The target is a DUF3168 domain-containing protein from Erysipelotrichaceae. Its binding site is largely helical, with an exposed hydrophobic patch beside several acidic side chains, and the binder is a nanobody.

Target sequence: MTAEKIVYDHLVKSMSVPVSFERFSKDPERFIIIERVGGSITGHIEKASFAIQSYAESMFEACELNGLVREAMTDLIQSDLVSSVDLDSDYNWTDEETKKFRYQGIYDLVLFI

Starting nanobody: QWQLVESGGGLVQAGGSLRLSCTASGFTVSKNNMAWYRQTAGNEREWVAFIFKNDKIGYAKSVKGRFTISRDNAKNTVYLQMNSLKPEDTAVYYCATNRHIGRYNSKIHWGQGTPVTVSS

In silico complex, binder last:
Amino acid sequence: MTAEKIVYDHLVKSMSVPVSFERFSKDPERFIIIERVGGSITGHIEKASFAIQSYAESMFEACELNGLVREAMTDLIQSDLVSSVDLDSDYNWTDEETKKFRYQGIYDLVLFI
Amino acid sequence: QWQLVESGGGLVQAGGSLRLSCTASGFTVSKNNMAWYRQTAGNEREWVAFIFKNDKIGYAKSVKGRFTISRDNAKNTVYLQMNSLKPEDTAVYYCATNRHIGRYNSKIHWGQGTPVTVSS
């Protein structure tokens, strides 16, 4: 069981929008992209950092979806495998070429492996 | 039952100003994320501005600097002050909120709209 799988399975179960590690060939109206951006393992403890990107057709919806993702990510602490979840930063971006609005949260997790 | 009622639309000359109001019932605007959208004939609704319960505010690029969103919690009302209006701002303006339908899920709830026409 990897940190990526723990986060992916949780978000797929929790969220009502598509969740993926890779950009879709045709983007849905609202979706979430997960990117592992770093981490380390020491003994039975894994530290993993994830960028969770919330895309929507308006900044209102992207910001709202990002808030729902934050609630879902924070709830990972209820898992026996997850010791902590910390939001390091979040910020927004607009992709004017694709007319998609994006909010991104950076989450630092500590897991037992 | 949640309701949103927009008002204040009308006909105005280019360069003019209008103030739209959105009065909510069934919920409290200060505890919910609120937005304005607009729609021209034959097109999808386009986001204009938002004000979140934590006072975060955002504007679409096309209106930033000209439009101001605000909230009066005592009147349970959200406003859109529209200045320096252009013919391109002609649309039906909708008030919107995200209604939570589950722990991690929401759905947009719409008002009925108020038409704005900006003449040349």
């Amino acid at each position: 069981m990897t940190a990526e799988k723990i986060v992916y399975d949780h978000l797929v179960k929790s969220m009502s929008v598509p969740v993926s590690f890779e950009r879709f060939s045709k983007d849905p109206e609202r979706f979430i992209i997960i990117e592992r951006v770093g981490g380390s393992i020491t003994g039975h403890i894994e530290k993993a950092s994830f960028a969770i990107q919330s895309y929507a057709e308006s900044m209102f919806e992207a910001c709202e979806l990002n808030g729902l993702v934050r609630e879902a990510m924070t709830d990972l602490i209820q898992s026996d495998l997850v010791s902590s979840v910390d939001l390091d930063s979040d910020y927004n971006w607009t992709d004017e070429e694709t007319k998609k609005f994006r909010y991104q949260g950076i989450y630092d997790l500590v897991l037992f492996i | 039952q949640w309701q949103l009622v927009e008002s204040g639309g009308g006909l105005v000359q280019a360069g003019g100003s209008l103030r739209l109001s959105c009065t909510a019932s069934g919920f409290t605007v200060s505890k919910n994320n609120m937005a304005w959208y607009r729609q021209t004939a034959g097109n999808e609704r386009e986001w204009v501005a938002f004000i979140f319960k934590n006072d975060k505010i955002g504007y679409a690029k096309s209106v930033k600097g000209r439009f101001t969103i605000s909230r009066d919690n005592a009147k349970n009302t959200v406003y859109l002050q529209m200045n320096s209006l252009k013919p391109e701002d002609t649309a039906v303006y909708y008030c919107a909120t995200n209604r939570h339908i589950g722990r991690y899920n929401s759905k947009i709830h719409w008002g009925q709209g108020t038409p704005v026409t900006v003449s040349s």

All structures and binding outcomes here are computed predictions, with no affinity measurements behind them. Numbering runs sequentially along each chain rather than following an antibody scheme.

At the start, the nanobody surrounds target Phe60 with Asn33 and Ala35 of CDR1, framework Tyr37 and Trp47, Phe50 and Phe52 of CDR2, and Asn98 of CDR3. Each variant is built on and ranked against the current lead, initially this design.

What follows from p.Asn33Gly together with p.Phe52Tyr?

Result: Predicted binding is greatly reduced. In the lead, both positions touch target Phe60, and Asn33 hydrogen-bonds to target Glu64. Glycine removes that side chain, while tyrosine adds a hydroxyl near a hydrophobic surface. Either could hurt, but the variant cannot be placed reliably on the target, so its contacts are unknown.

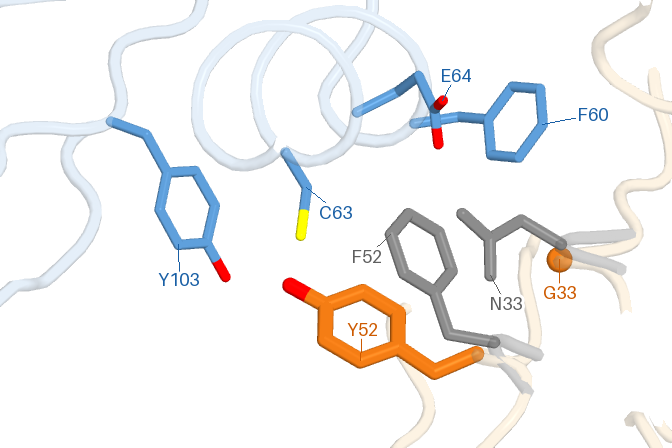
The changes p.Phe52Tyr and p.Asn33Gly are overlaid on the lead's pose, with old side chains gray, new ones orange, and target Phe60, Cys63 and Glu64 blue. Dashes in these pictures mark polar contacts in a single prediction; the text counts only contacts that most of the models share.

How does CDR3 respond to p.Asn98Lys and p.Tyr104Asp?

Result: The variant is expected to be a far weaker binder, and no dependable complex emerges. Asn98 lies against target Phe60 and Glu64. Tyr104 covers target Ser14, Met15, Glu71 and Ala72 and hydrogen-bonds to Asp75. Aspartate would trade that broad ring for a negative charge among acids, and lysine may suit the Phe60 surface poorly.

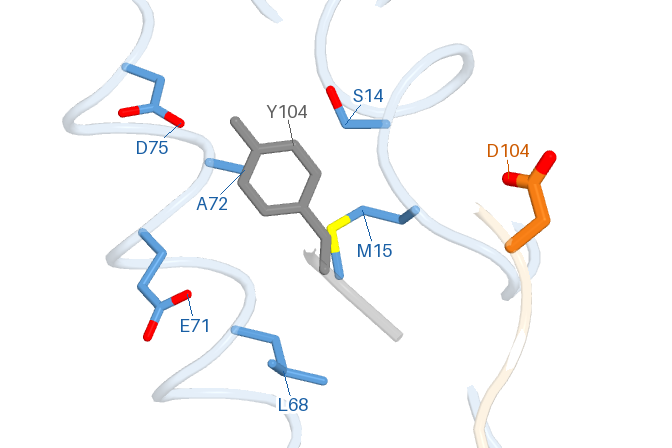
Here p.Tyr104Asp is overlaid on the lead's pose near target Met15, Glu71 and Asp75.

What happens with two tryptophans, p.Ala35Trp and p.Phe52Trp?

Result: This variant is predicted to bind much worse. Ala35 and Phe52 both meet target Phe60, with Phe52 also reaching Cys63. Two bulky rings may crowd the space Phe60 occupies, although the modelled arrangement is too uncertain to show this.

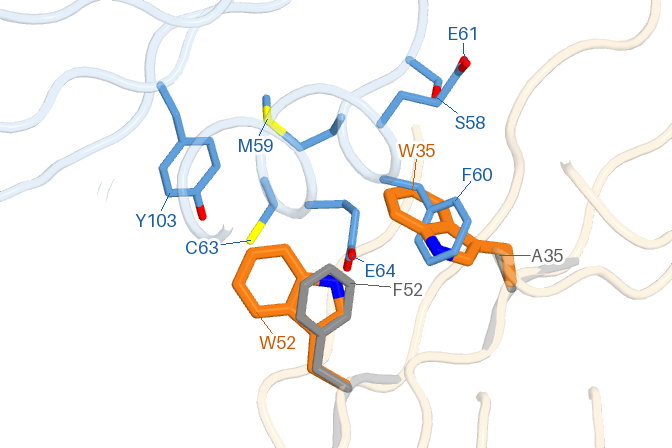
The lead's pose carries overlays of p.Phe52Trp and p.Ala35Trp around target Met59, Phe60 and Cys63.

How does p.Ala35Ile fare alongside p.Arg103Tyr in CDR3?

Result: Predicted binding is sharply reduced, leaving no trustworthy placement. Isoleucine adds branched bulk beside target Phe60, and tyrosine cannot replace the salt bridge from Arg103 to target Asp75. This pairing does not separate the two effects.

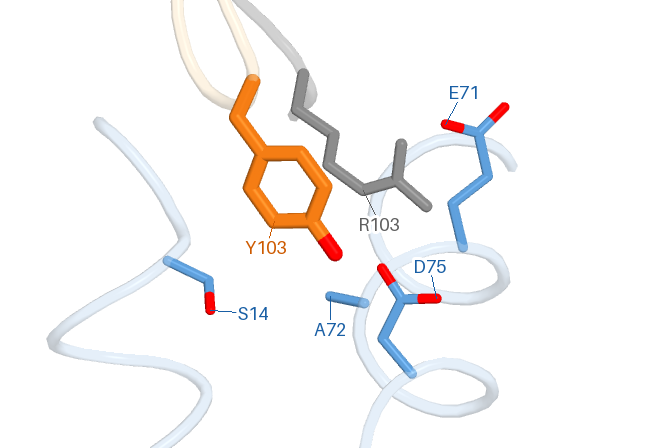
An overlay on the lead's pose shows p.Arg103Tyr near target Glu71 and Asp75.

What do p.Phe52Leu and p.Asn98Ala do together?

Result: The variant is expected to be a much stronger binder and becomes the current lead, carrying both changes forward. Leu52 keeps contact with target Cys63 but leaves Phe60, while Ala98 still touches target Phe60 and Glu64. Binder Ile108 now reaches Phe60 too. Smaller nonpolar side chains may let that ring settle more comfortably, though neither change can take the credit alone.

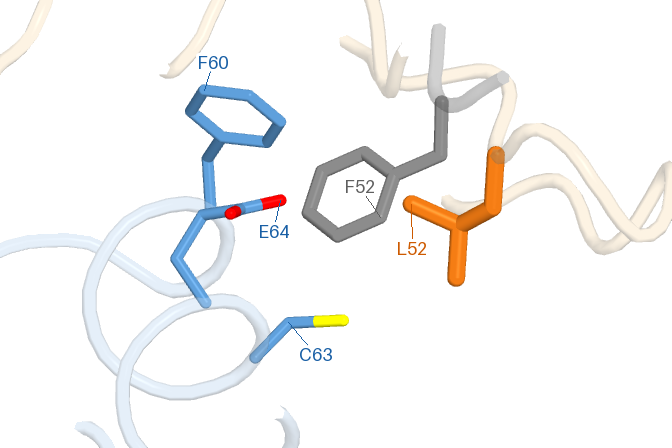
The change p.Phe52Leu appears beside target Phe60, Cys63 and Glu64.

Where do p.Ala35Ser and p.Phe50Gly leave the design?

Result: It is predicted to bind far worse and has no reliable bound arrangement. Glycine strips away the Phe50 ring that rests on target Met59 and Phe60, and serine puts a hydroxyl where Ala35 meets Phe60. Both plausibly erode the hydrophobic lining.

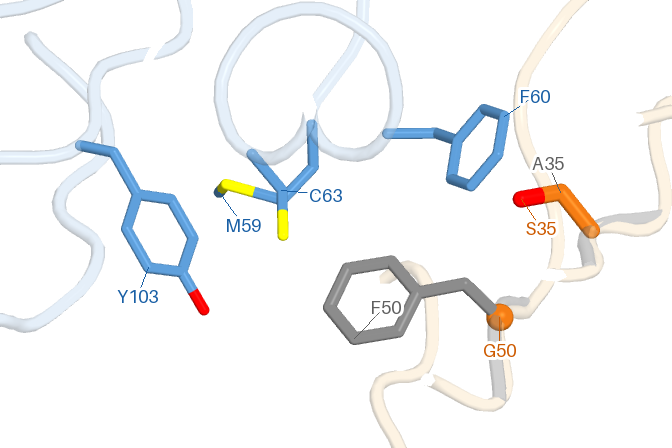
Laid onto the lead's pose, p.Phe50Gly and p.Ala35Ser appear with target Met59, Phe60 and Cys63.

What is the effect of p.Asp55Gly in CDR2 with p.Arg99Glu in CDR3?

Result: Predicted binding is greatly reduced. Neither position steadily touches the target, before or after. Elsewhere, binder His100 gains contacts with target Glu64 and Leu68, but binder Lys61 loses a salt bridge to target Glu96, and Ile108 leaves target Phe60. Direct contacts do not explain the drop; altered loop shape or an acid introduced near an acidic site might.

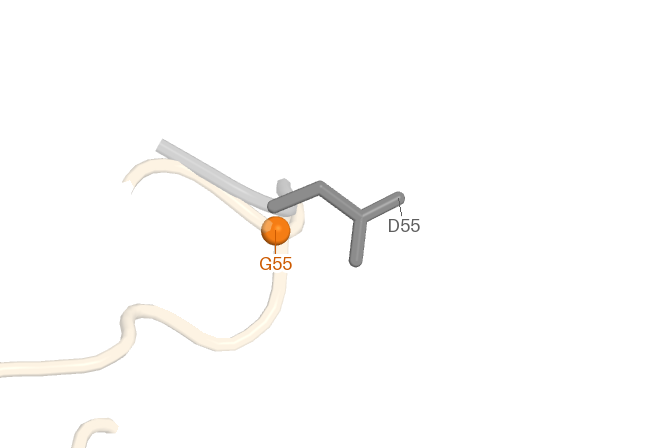
The change p.Asp55Gly is shown with no target residue close enough to draw.

How do p.Asn33Ser and the CDR3 change p.Ser106Ile compare with the lead?

Result: The variant is expected to be a far weaker binder. Ser33 still touches target Phe60 and hydrogen-bonds to Glu64, though it no longer nestles against that glutamate. Ile106 rests on target Glu64 and Leu68, which Ser106 only grazes. Binder Leu52 gains contact with Phe60, while the Lys61 salt bridge disappears. These modest shifts do not readily explain so large a loss.

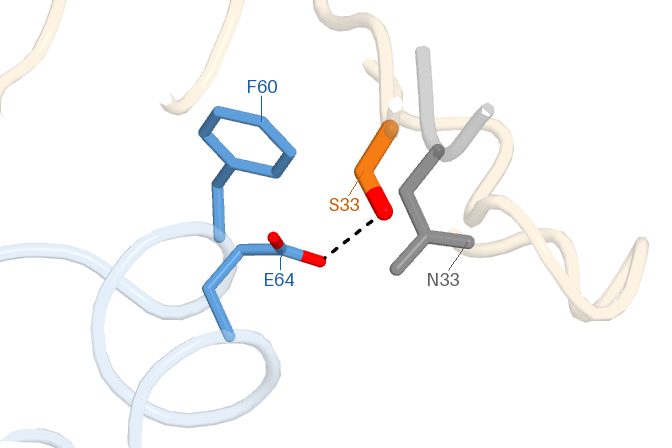
The change p.Asn33Ser is drawn with target Phe60 and Glu64.

What comes of p.Asn33Tyr with p.Lys56Tyr in CDR2?

Result: Predicted binding is much reduced, and the complex is uncertain. Lys56 only brushes target Asp90 and Tyr103, whereas Asn33 fits against target Phe60 and Glu64. A ring at position 33 may be unable to reproduce the compact amide's hydrogen bond.

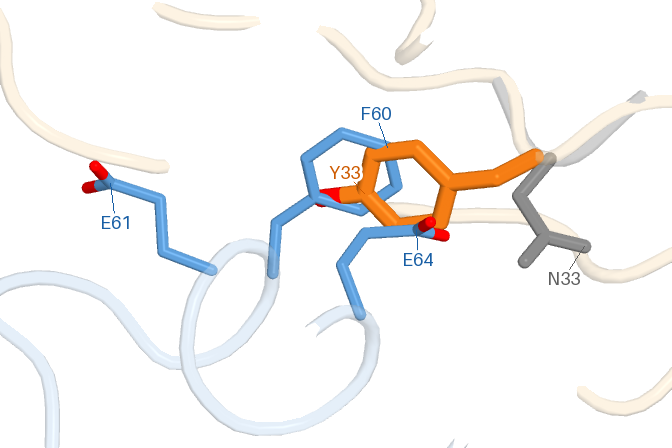
An overlay places p.Asn33Tyr in the lead's pose near target Phe60, Glu61 and Glu64.

And two isoleucines, p.Asn33Ile and p.Tyr104Ile?

Result: This variant is predicted to bind far worse, with no credible docking. Isoleucine's side chain can supply neither the Asn33 hydrogen bond to target Glu64 nor the Tyr104 bond to target Asp75. Hydrophobicity alone seems insufficient at one or both positions.

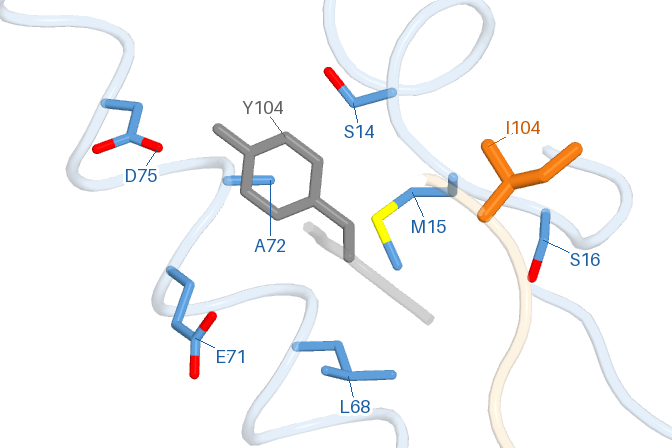
Here p.Tyr104Ile is laid onto the lead's pose beside target Ser14, Met15, Ala72 and Asp75.

How does p.Ala35Trp behave with p.Asn105Phe in CDR3?

Result: Predicted binding is greatly reduced, and the new contacts cannot be established. Tryptophan again threatens to crowd target Phe60, while phenylalanine gives up the Asn105 hydrogen bond to Ser16 in a target loop.

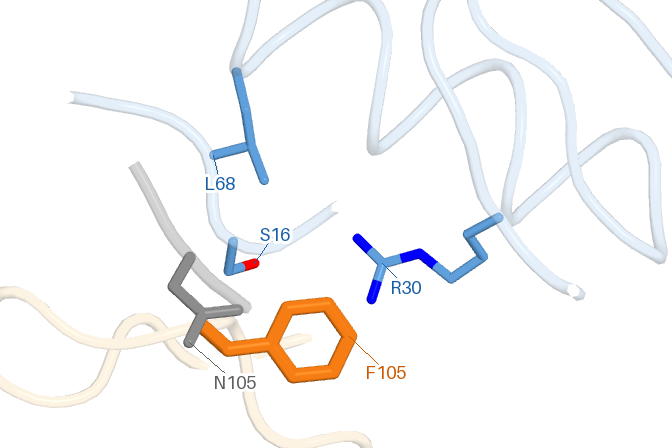
Superimposed on the lead's pose, p.Asn105Phe lies near target Ser16, Arg30 and Leu68.

What do the CDR3 changes p.His100Arg and p.Ile108Tyr bring?

Result: Predicted binding is essentially unchanged, so neither is kept. Arg100 leans on target Leu68, which His100 only skims, and Tyr108 covers target Phe60 and Glu61 as isoleucine does. Binder Leu52 gains contact with Phe60, but binder Lys61 loses its salt bridge, so gains and losses may cancel.

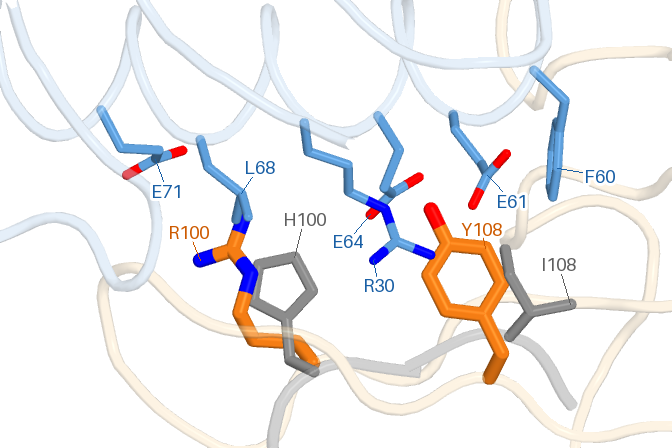
The changes p.Ile108Tyr and p.His100Arg appear with target Phe60, Glu61, Leu68 and Glu71.

What happens when p.Asn33Phe accompanies p.Ala98His?

Result: The variant is expected to be a much weaker binder and cannot be positioned with confidence. Both original residues touch target Phe60 and Glu64. Two rings might compete for that space, and phenylalanine also forfeits the hydrogen bond to Glu64.

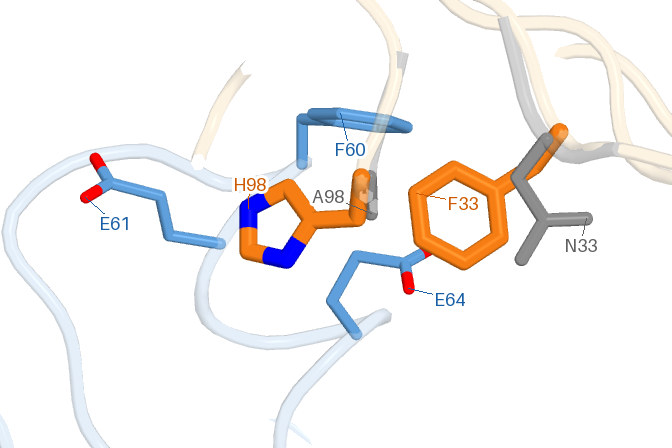
Overlays of p.Ala98His and p.Asn33Phe on the lead's pose include target Phe60, Glu61 and Glu64.

How do two valines, p.Phe50Val and p.Ala98Val, fare?

Result: Predicted binding is sharply reduced, with no dependable model of the complex. Valine probably cannot span target Met59 and Phe60 as Phe50 does, and at position 98 its branching close to the backbone may fit awkwardly against target Phe60 and Glu64.

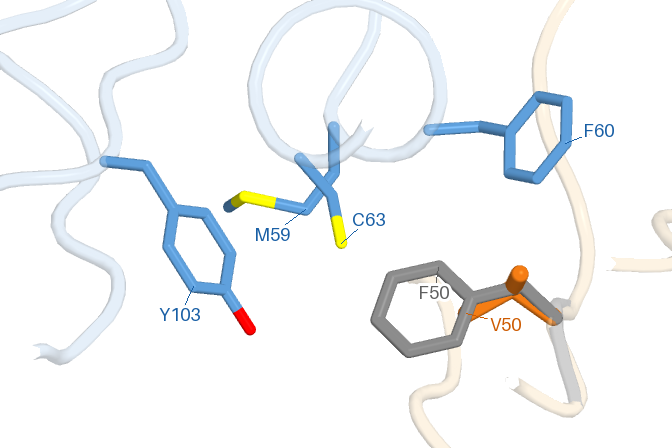
The change p.Phe50Val is overlaid on the lead's pose with target Met59, Phe60 and Cys63.

What follows from pairing p.His100Arg with p.Ser106Tyr?

Result: Predicted binding is improved, and both changes enter the current lead. Arg100 lies against target Leu68 and forms a salt bridge with Glu71. Tyr106 hydrogen-bonds to target Glu61 and spreads over Glu61, Glu64 and Leu68, while binder Leu52 regains Phe60. Two glancing contacts thus become substantial, plausibly because long side chains with polar tips suit a helix mixing leucine with acids. Since Arg100 brings no net gain alongside Tyr108, Tyr106 may matter more, but it is not tested alone.

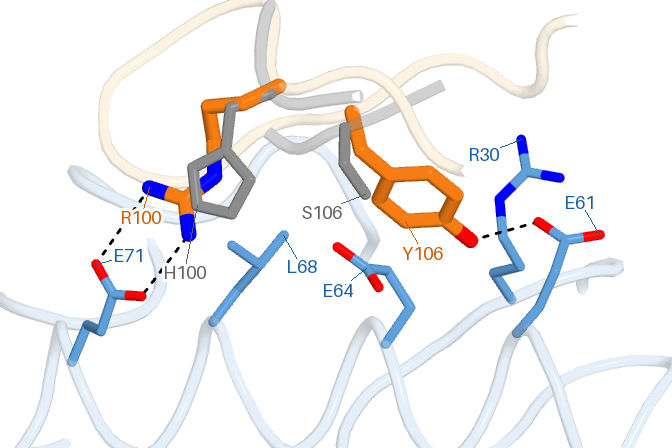
The changes p.Ser106Tyr and p.His100Arg are shown with target Glu61, Glu64, Leu68 and Glu71.

Where do p.Ala35Val and p.Arg100Ile take the design?

Result: It is predicted to bind much worse, and its placement is unresolved. Isoleucine cannot keep the Arg100 salt bridge to target Glu71, and even valine may be too large where Ala35 meets target Phe60.

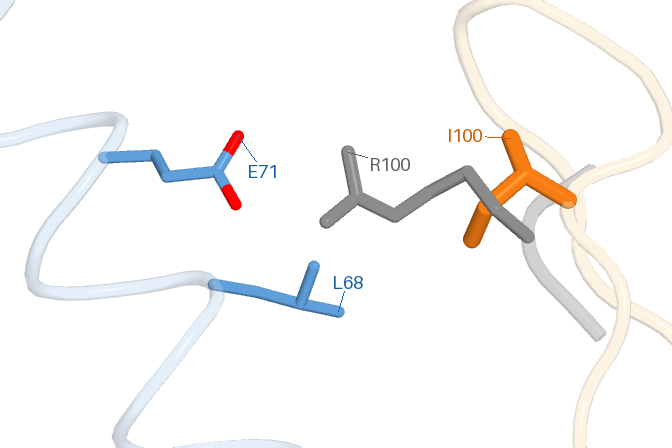
Laid onto the lead's pose, p.Arg100Ile appears beside target Leu68 and Glu71.

What is the effect of p.Thr97Ser and p.Arg103Asn in CDR3?

Result: Predicted binding is about the same, and the current lead stays. Either residue at position 97 only grazes target Phe60. Asn103 loses the salt bridge to target Asp75 and merely brushes Glu71. That bridge seems to contribute little, as is common when water competes for exposed charges.

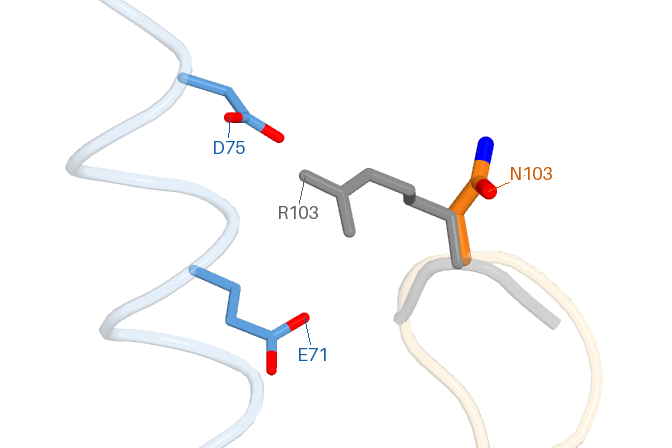
The change p.Arg103Asn is drawn with target Glu71 and Asp75.

How does the design respond to p.Ala98Phe and p.Tyr106His?

Result: It is expected to be a weaker binder. Phe98 keeps target Phe60 and Glu64 and adds Glu61, so a large residue can be accommodated here. His106 retains target Glu64 and Leu68 but leaves Glu61, hydrogen-bonding to Glu64 instead. Binder Lys56 loses a hydrogen bond to target Tyr103, and binder Arg100 and Tyr104 slip off target Leu68 and Met15, respectively. The local fit may come at the wider interface's expense.

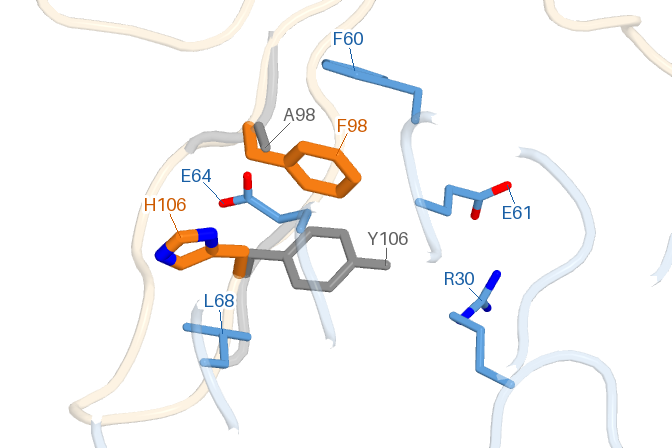
The changes p.Tyr106His and p.Ala98Phe appear with target Phe60, Glu61, Glu64 and Leu68.

What comes of combining p.Ala35Trp with p.Ala98Lys?

Result: Predicted binding is greatly reduced, and no convincing complex forms in the model. Both alanines touch target Phe60. Lysine could in principle pair with nearby target Glu64, but crowding or a partly buried charge may outweigh that attraction.

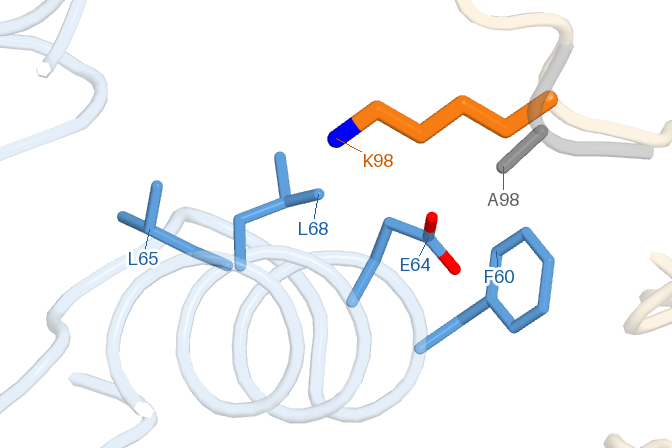
An overlay on the lead's pose shows p.Ala98Lys near target Phe60, Glu64, Leu65 and Leu68.

The best design overall carries p.Phe52Leu, p.Asn98Ala, p.His100Arg and p.Ser106Tyr. It is predicted to bind far better than the start, with moderate confidence in its modelled interface.

Final nanobody: QWQLVESGGGLVQAGGSLRLSCTASGFTVSKNNMAWYRQTAGNEREWVAFILKNDKIGYAKSVKGRFTISRDNAKNTVYLQMNSLKPEDTAVYYCATARRIGRYNYKIHWGQGTPVTVSS

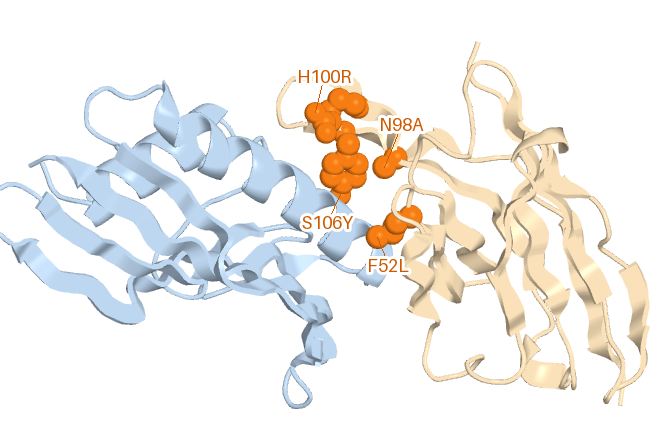
The whole final complex shows the target in pale blue and the binder in pale orange, with side chains that differ from the start as orange spheres.

The predictions favor a binder that cups target Phe60 with aromatic Tyr37, Trp47 and Phe50 and nonpolar Ala35, Leu52, Ala98 and Ile108. At the rim they favor Asn33, hydrogen-bonded to target Glu64. Along the acidic helix, they favor side chains that combine surface contact with a polar tip: Tyr106 for target Glu61, Arg100 for Glu71 and Tyr104 for Asp75. Binder Asn105 adds a hydrogen bond to target Ser16, while positions 97, 103 and 108 appear to tolerate some variation.

Because the changes come in pairs, the cautions for single positions are inferences. Every variant replacing binder Asn33, Ala35, Phe50 or Tyr104 is predicted to bind much worse. The predictions therefore favor keeping those four, avoiding extra bulk or charge in the pocket for target Phe60, and keeping new acidic residues out of CDR3.